# Reading a nanobody interface on a Chitinophagaceae sorting domain

A lone tyrosine lies among the small, polar and aliphatic side chains of a site built from strands and loops. It belongs to our target, a Por secretion system C-terminal sorting domain-containing protein from Chitinophagaceae, and the binder is a nanobody. Every structure and outcome here is computed, and none has been checked by experiment.

Target sequence: MHPGNIQLTLLNDGLDLLEVAVSKPGDLILKVLDVQGRIAKTIIEKVELGAQQLYLNMTDLNTGNYVLNAFIGGTFIQAIRFIKP

Starting nanobody: QVQLQESGGGLVQAGGSLRLSCAASGSSVRILSAGWYRQAPGKEREFVAAILRSGAAVYADSVKGRFTISRDNAKNTVYLQMNSLKPEDTAVYYCAVNTRTSRPPKYWGQGTQVTVSS

Numbering runs sequentially along each chain, without an antibody scheme. Initially, binder F47 in the framework and A50, L52, A56 and V58 in CDR2 lie against the target, while CDR3 reaches target A51, Q53 and Y55. Each round mutates the baseline, the best design so far, which stays in place unless a variant beats it.

## Round 1: A56G/V58R

A56G/V58R is predicted to weaken affinity sharply. In CDR2, A56 rests against target N5, and V58 against target G4, A21 and V22. The variant cannot be placed reliably. A long, charged arginine may suit that compact patch poorly, though the glycine could also contribute.

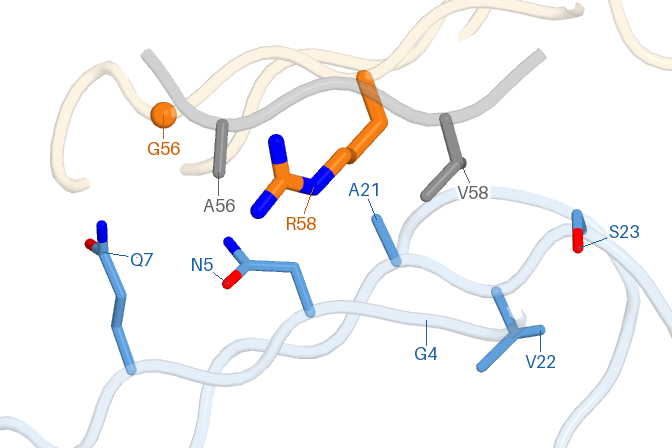
V58R and A56G near target G4, N5, A21 and V22, with old side chains gray, new ones orange and target residues blue. Dashes in these pictures mark polar contacts in a single prediction; only those that persist from model to model count as bonds in the text.

## Round 2: S33W/N98R/R100K/T101Y

This variant is computed to be strongly affinity-lowering. S33 in CDR1 only grazes target E19 and A51. In CDR3, N98 meets target Q53, while R100 and T101 contribute little contact. No dependable pose emerges, so crowding by the larger side chains is only a guess.

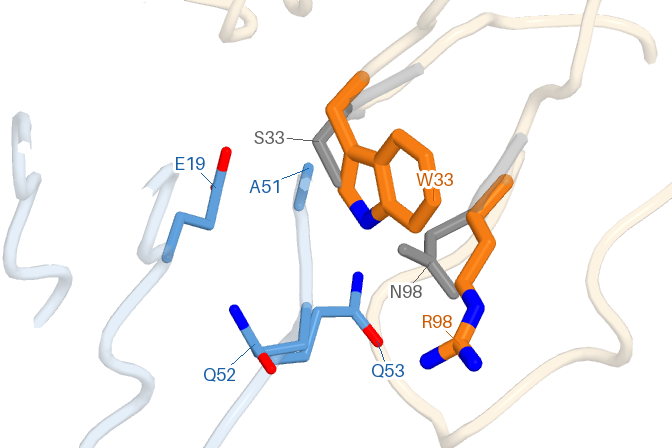
S33W and N98R beside target E19, A51 and Q53.

## Round 3: A50K/N98L

With A50K/N98L, predicted engagement fades markedly. Binder A50 sits against target G50 and A51, where a lysine would probably struggle for room. The model finds no convincing arrangement, and the loss of N98 beside target Q53 may matter too.

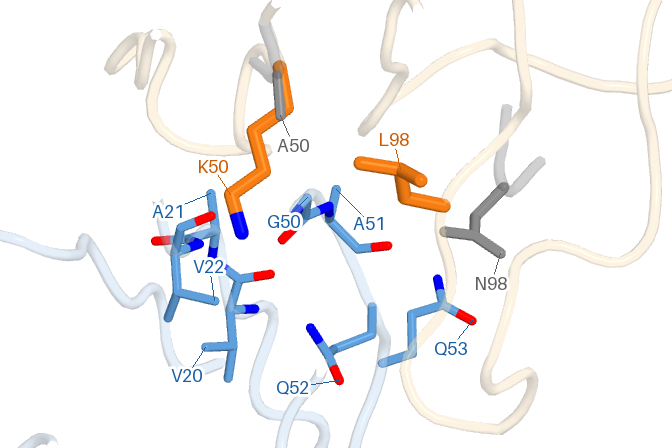
A50K and N98L, laid onto the earlier design's pose, near target G50, A51 and Q53.

## Round 4: P104R/P105Y

The P104R/P105Y variant is expected to bind more strongly than the baseline, and replaces it. Neither CDR3 proline holds a lasting contact. Now R104 forms a salt bridge with target E48, both new residues hydrogen-bond to the backbone of target A51, and Y105 leans against that alanine. The pair seems to supply hydrogen-bond donors and a complementary charge that proline lacks.

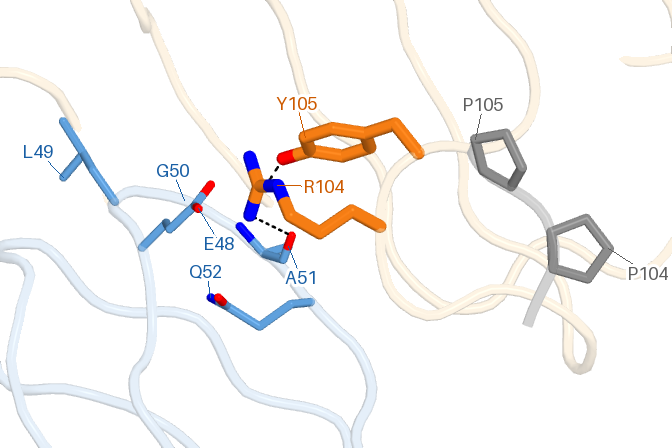
P104R and P105Y near target E48 and A51, with the old binder laid onto the new pose.

## Round 5: S33P/L52F

S33P/L52F greatly weakens predicted affinity. Binder L52 spans target N5, I6, E19, V20 and A21, whereas F52 gives up N5 and I6 and reaches target Q7. P33 settles against target A51 and Q53, but binder A50 loses target G50 and binder V58 loses target V22. The ring may be displacing CDR2, although the proline could share the blame.

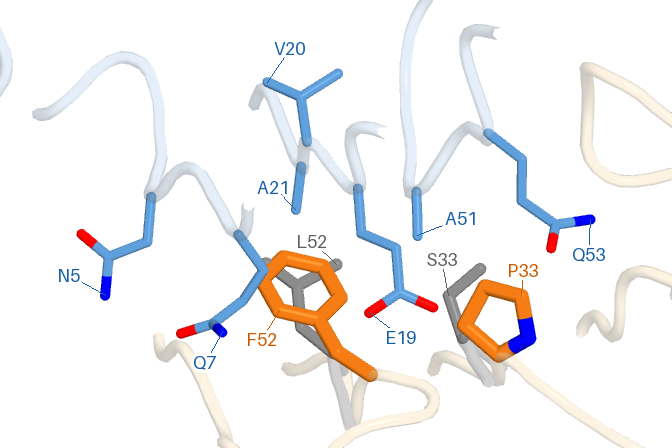
L52F and S33P among target N5, Q7, E19, A21 and Q53.

## Round 6: A50E/T99V

A50E/T99V comes out as strongly affinity-lowering in the model, with no trustworthy pose. Beforehand, A50 touches target G50, and the backbone of T99 in CDR3 hydrogen-bonds to target Q53. Both charges have now fared badly at binder position 50, suggesting limited space, though neither was tried alone.

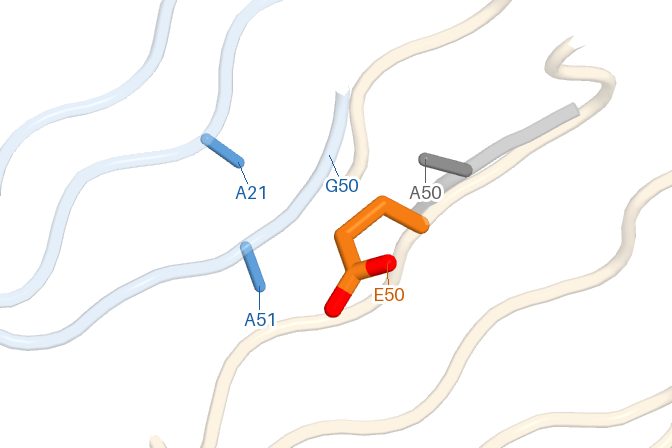
A50E beside target A21, G50 and A51.

## Round 7: Y59F/N98K

Engagement likely falls steeply with Y59F/N98K. Position 59 in CDR2 stays clear of the target, and K98 meets target Q53 as the asparagine did. Binder R100 loses a backbone hydrogen bond to target Y55, but the contacts hardly explain so large a drop.

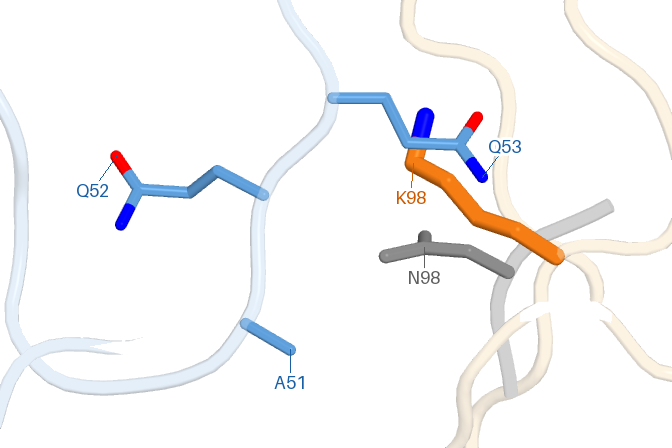
N98K near target A51, Q52 and Q53.

## Round 8: S54N/T99P

S54N/T99P is modelled as binding more strongly and becomes the baseline. N54 in CDR2 keeps the serine's backbone hydrogen bond to target Q7, while its amide side chain adds hydrogen bonding and close contact there. P99 retains the backbone bond to target Q53 and may stiffen CDR3. Either mutation could drive the gain.

Elsewhere, binder L32 reaches target L17, and binder Y37 and A57 gain hydrogen bonds to target L49 and N5, respectively. Binder N98 no longer rests on target Q53, and binder R100 loses its bond to target Y55.

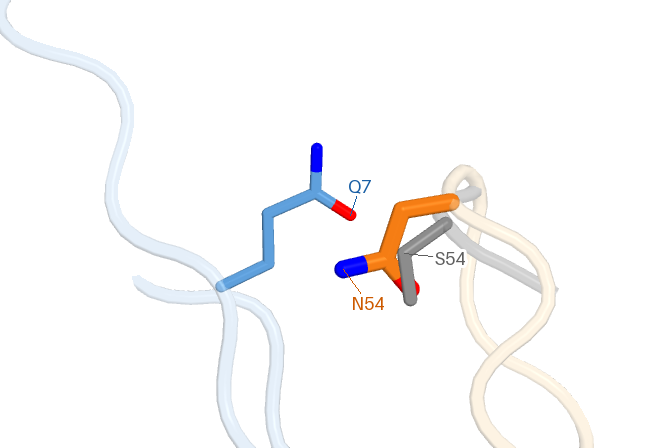
S54N beside target Q7.

## Round 9: L32F/N98V

L32F/N98V weakens predicted affinity. In CDR1, F32 keeps the leucine's contacts with target L17 and E19 and adds target Q53. V98 also lies against Q53, but cannot make the asparagine's hydrogen bond to the backbone of target A51. That trade may be costly in this setting, though the two mutations cannot be separated.

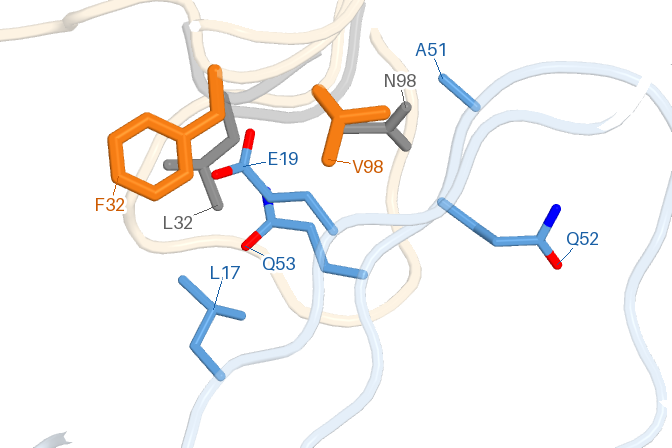
L32F and N98V near target L17, E19, A51 and Q53.

## Round 10: L32I/A34V/N54D/A57L

This variant is predicted to be severely affinity-lowering and cannot be positioned with confidence. It alters L32, which touches target L17 and E19, and N54 and A57, which hydrogen-bond to target Q7 and N5. A34 in CDR1 merely brushes target A51. Aspartate lacks asparagine's side-chain donor, but that is only one possible cause.

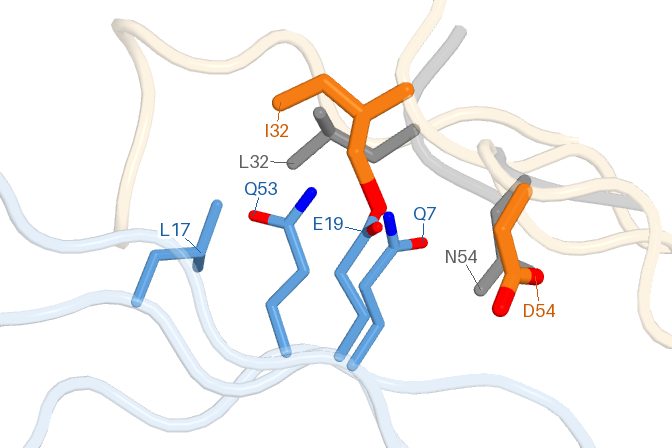
L32I and N54D near target Q7, L17 and E19.

## Round 11: L32F/A56G

Engagement likely holds steady with L32F/A56G, so the baseline stays. F32 keeps target L17 but loses target E19, and G56 scarcely reaches target N5. Binder R103 and Y105 gain hydrogen bonds to target Q53 and A51, while binder N54 and N98 give some up and R103 leaves target Y55. These exchanges appear to balance.

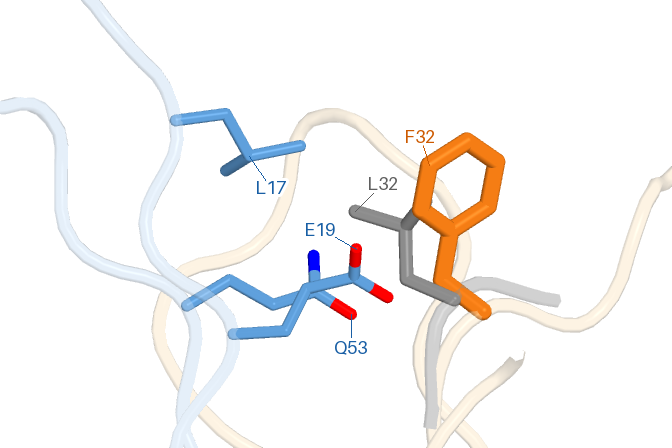
L32F beside target L17, E19 and Q53.

## Round 12: R53L/R103I

The R53L/R103I variant is expected to bind far less strongly than the baseline. R53 in CDR2 forms a salt bridge with target E19 and a hydrogen bond with target T9, while L53 manages only a backbone bond to E19. In CDR3, I103 extends the arginine's contact with target Y55 to target L17 and Q53, yet framework Y37 and F47 lose contacts. The added nonpolar surface apparently cannot replace what is lost.

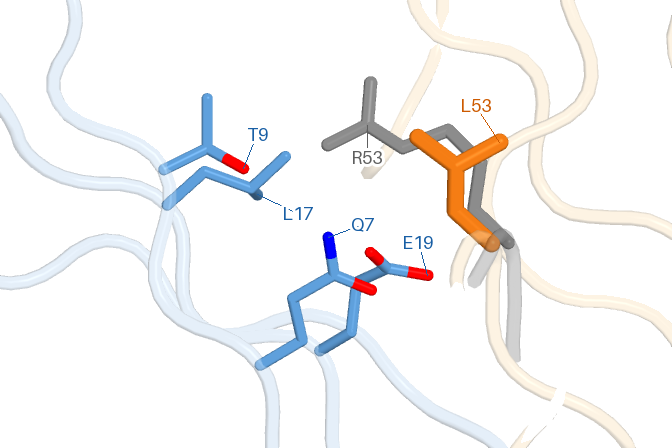
R53L near target T9, L17 and E19.

## Round 13: L32I/A56V

L32I/A56V cuts predicted affinity heavily. I32 loses the leucine's hold on target L17 and E19, and V56 meets target Q7 instead of N5. Binder S33 gains a hydrogen bond to target E19, but binder Y37, A50 and L52 all shed contacts. Both replacements branch next to the backbone, which may disturb the fit.

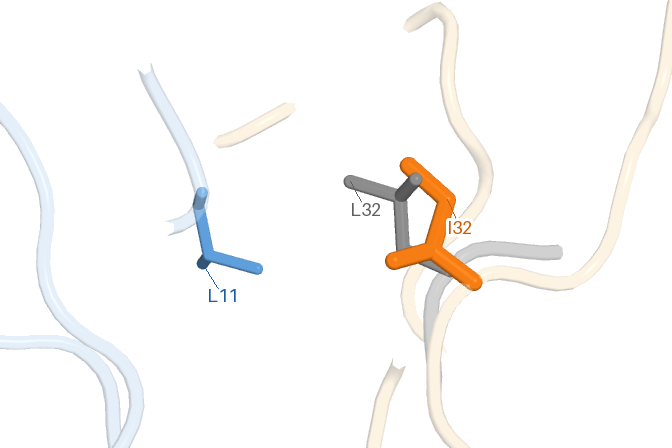
L32I with target L11, the old binder laid onto the new pose.

## Round 14: S33A/N54K

S33A/N54K is computed to be markedly affinity-lowering. A33 sits closer against target A51 than the serine did. K54 keeps the backbone bond to target Q7 but loses the side-chain one, and binder N98 loses its bond to target A51. Asparagine may pair better with the glutamine, although removing the serine hydroxyl could also matter.

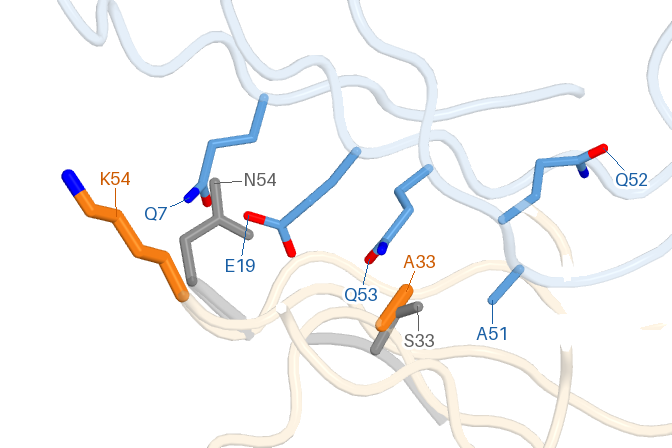
S33A and N54K near target Q7, A51 and Q53.

## Round 15: S28T/N98V/R100L/T101G

Engagement likely intensifies with S28T/N98V/R100L/T101G, and all are carried into the new baseline. V98 trades a hydrogen bond to target A51 for close contact with target A51 and Q53. T28 in CDR1 stays off the interface, and L100 and G101 only skim it.

The striking change is at unmutated binder R103, which leaves target Y55, forms a salt bridge with target E45 and hydrogen-bonds to the backbones of target K46 and Q53. Binder L32 and K106 lose contacts, but a rearranged CDR3 plausibly outweighs that. N98V also appeared in the weaker round 9 variant, so its value may depend on its neighbours.

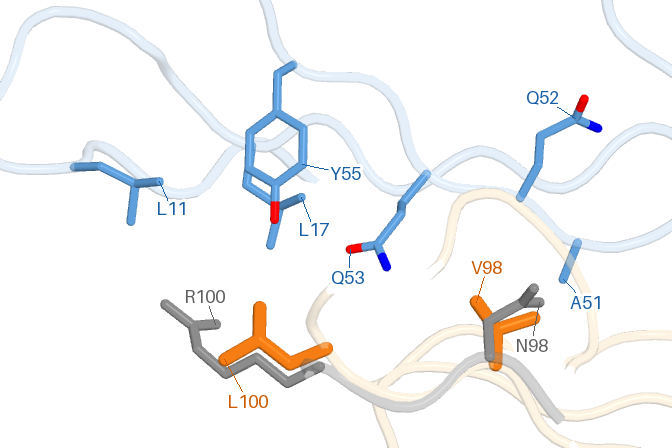
N98V and R100L near target L17, A51, Q53 and Y55.

## Round 16: S33Y/R53K

The S33Y/R53K variant is modelled as binding much less strongly. Y33 hydrogen-bonds to target E19 and presses against target A51 and Q53. K53, despite its charge, loses the arginine's salt bridge to E19 and bond to target T9, and binder L32, L52 and N54 lose contacts too. Lysine may lack the necessary reach, or the tyrosine may crowd it out.

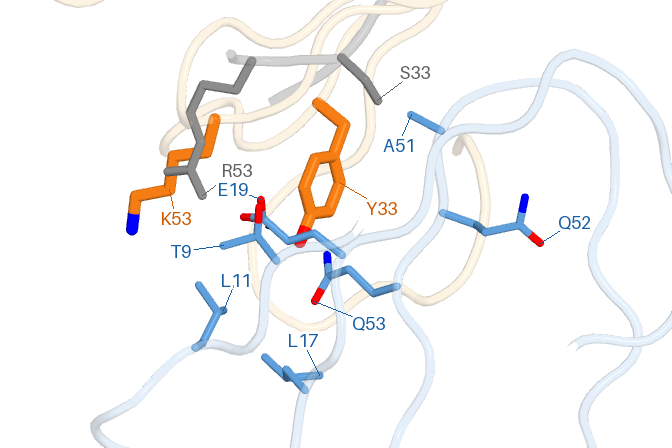
S33Y and R53K near target T9, E19, A51 and Q53.

## Round 17: L32F/A56G

On this baseline, L32F/A56G again leaves predicted affinity about the same and is not kept. F32 adds target L17 to its contact with E19, while G56 largely withdraws from target N5. A backbone bond to target Q53 passes from binder S102 to G101, and binder R103 loses its salt bridge with target E45. Gains and losses seem to cancel.

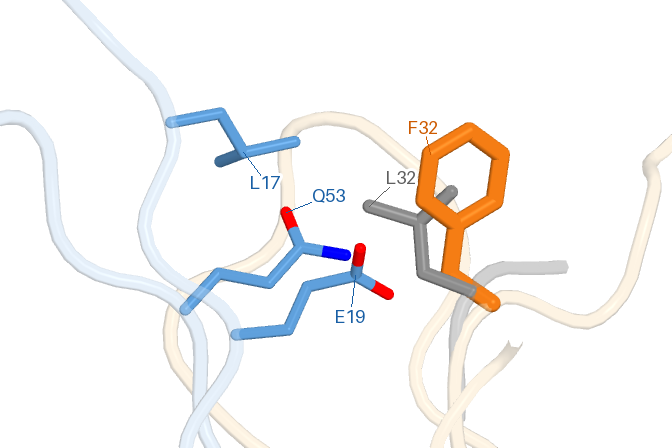
L32F near target L17, E19 and Q53.

## Round 18: S33I/L52D/R53K/P99S

This variant is predicted to be strongly affinity-lowering, and no reliable complex emerges. Aspartate replaces L52 on a largely nonpolar patch beside the like-charged target E19, which is probably unfavorable. However, the variant also enlarges S33 and replaces R53 and P99, which bond to target E19 and Q53, so no single cause stands out.

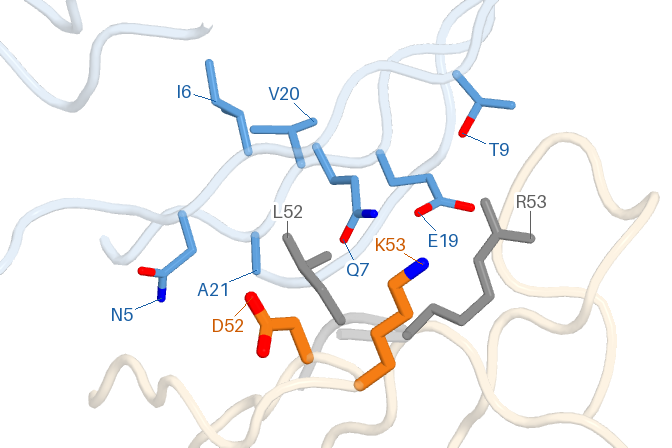
L52D and R53K near target I6, T9, E19, V20 and A21.

## The resulting design

The best design is the round 15 variant, carrying S28T/S54N/N98V/T99P/R100L/T101G/P104R/P105Y. Its interface is modelled with confidence, and it is predicted to bind far better than the starting nanobody.

Final sequence: QVQLQESGGGLVQAGGSLRLSCAASGSTVRILSAGWYRQAPGKEREFVAAILRNGAAVYADSVKGRFTISRDNAKNTVYLQMNSLKPEDTAVYYCAVVPLGSRRYKYWGQGTQVTVSS

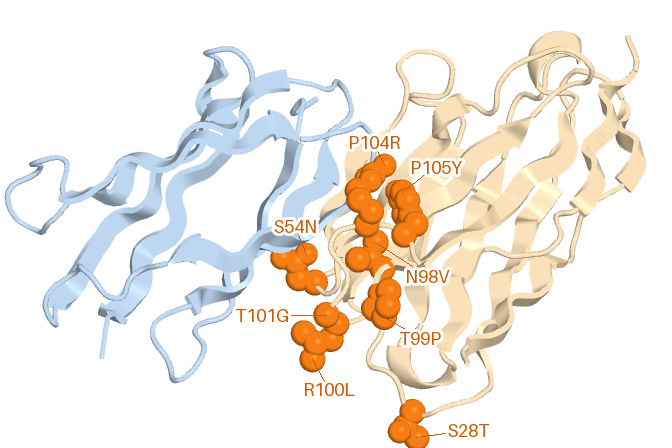
The whole final complex, with the target pale blue, the binder pale orange and side chains that differ from the start as orange spheres.

## What this target wants

The predictions favor a close, nonpolar fit at binder F47, A50, L52 and V58, covering target I6, V20 to S23, L49 and G50. Beside it, they favor arginine at binder 53 for target E19 and T9, and asparagine at binder 54 for target Q7. Binder Y37 and A57 add hydrogen bonds to target L49 and N5.

In CDR3, the favored design has arginines at 103 and 104 facing target E45 and E48, valine at 98 and tyrosine at 105 against target A51, and backbone hydrogen bonds from P99, S102 and R103 to target Q53.

Because mutations always came in groups, the warnings are inferences. The predictions argue against charge at binder 50, 52 and 58, an aromatic ring at 52, long basic side chains at 98, isoleucine at 32, and replacing S33, R53 or N54. Phenylalanine at 32 with glycine at 56 is tolerated, but brings no predicted gain.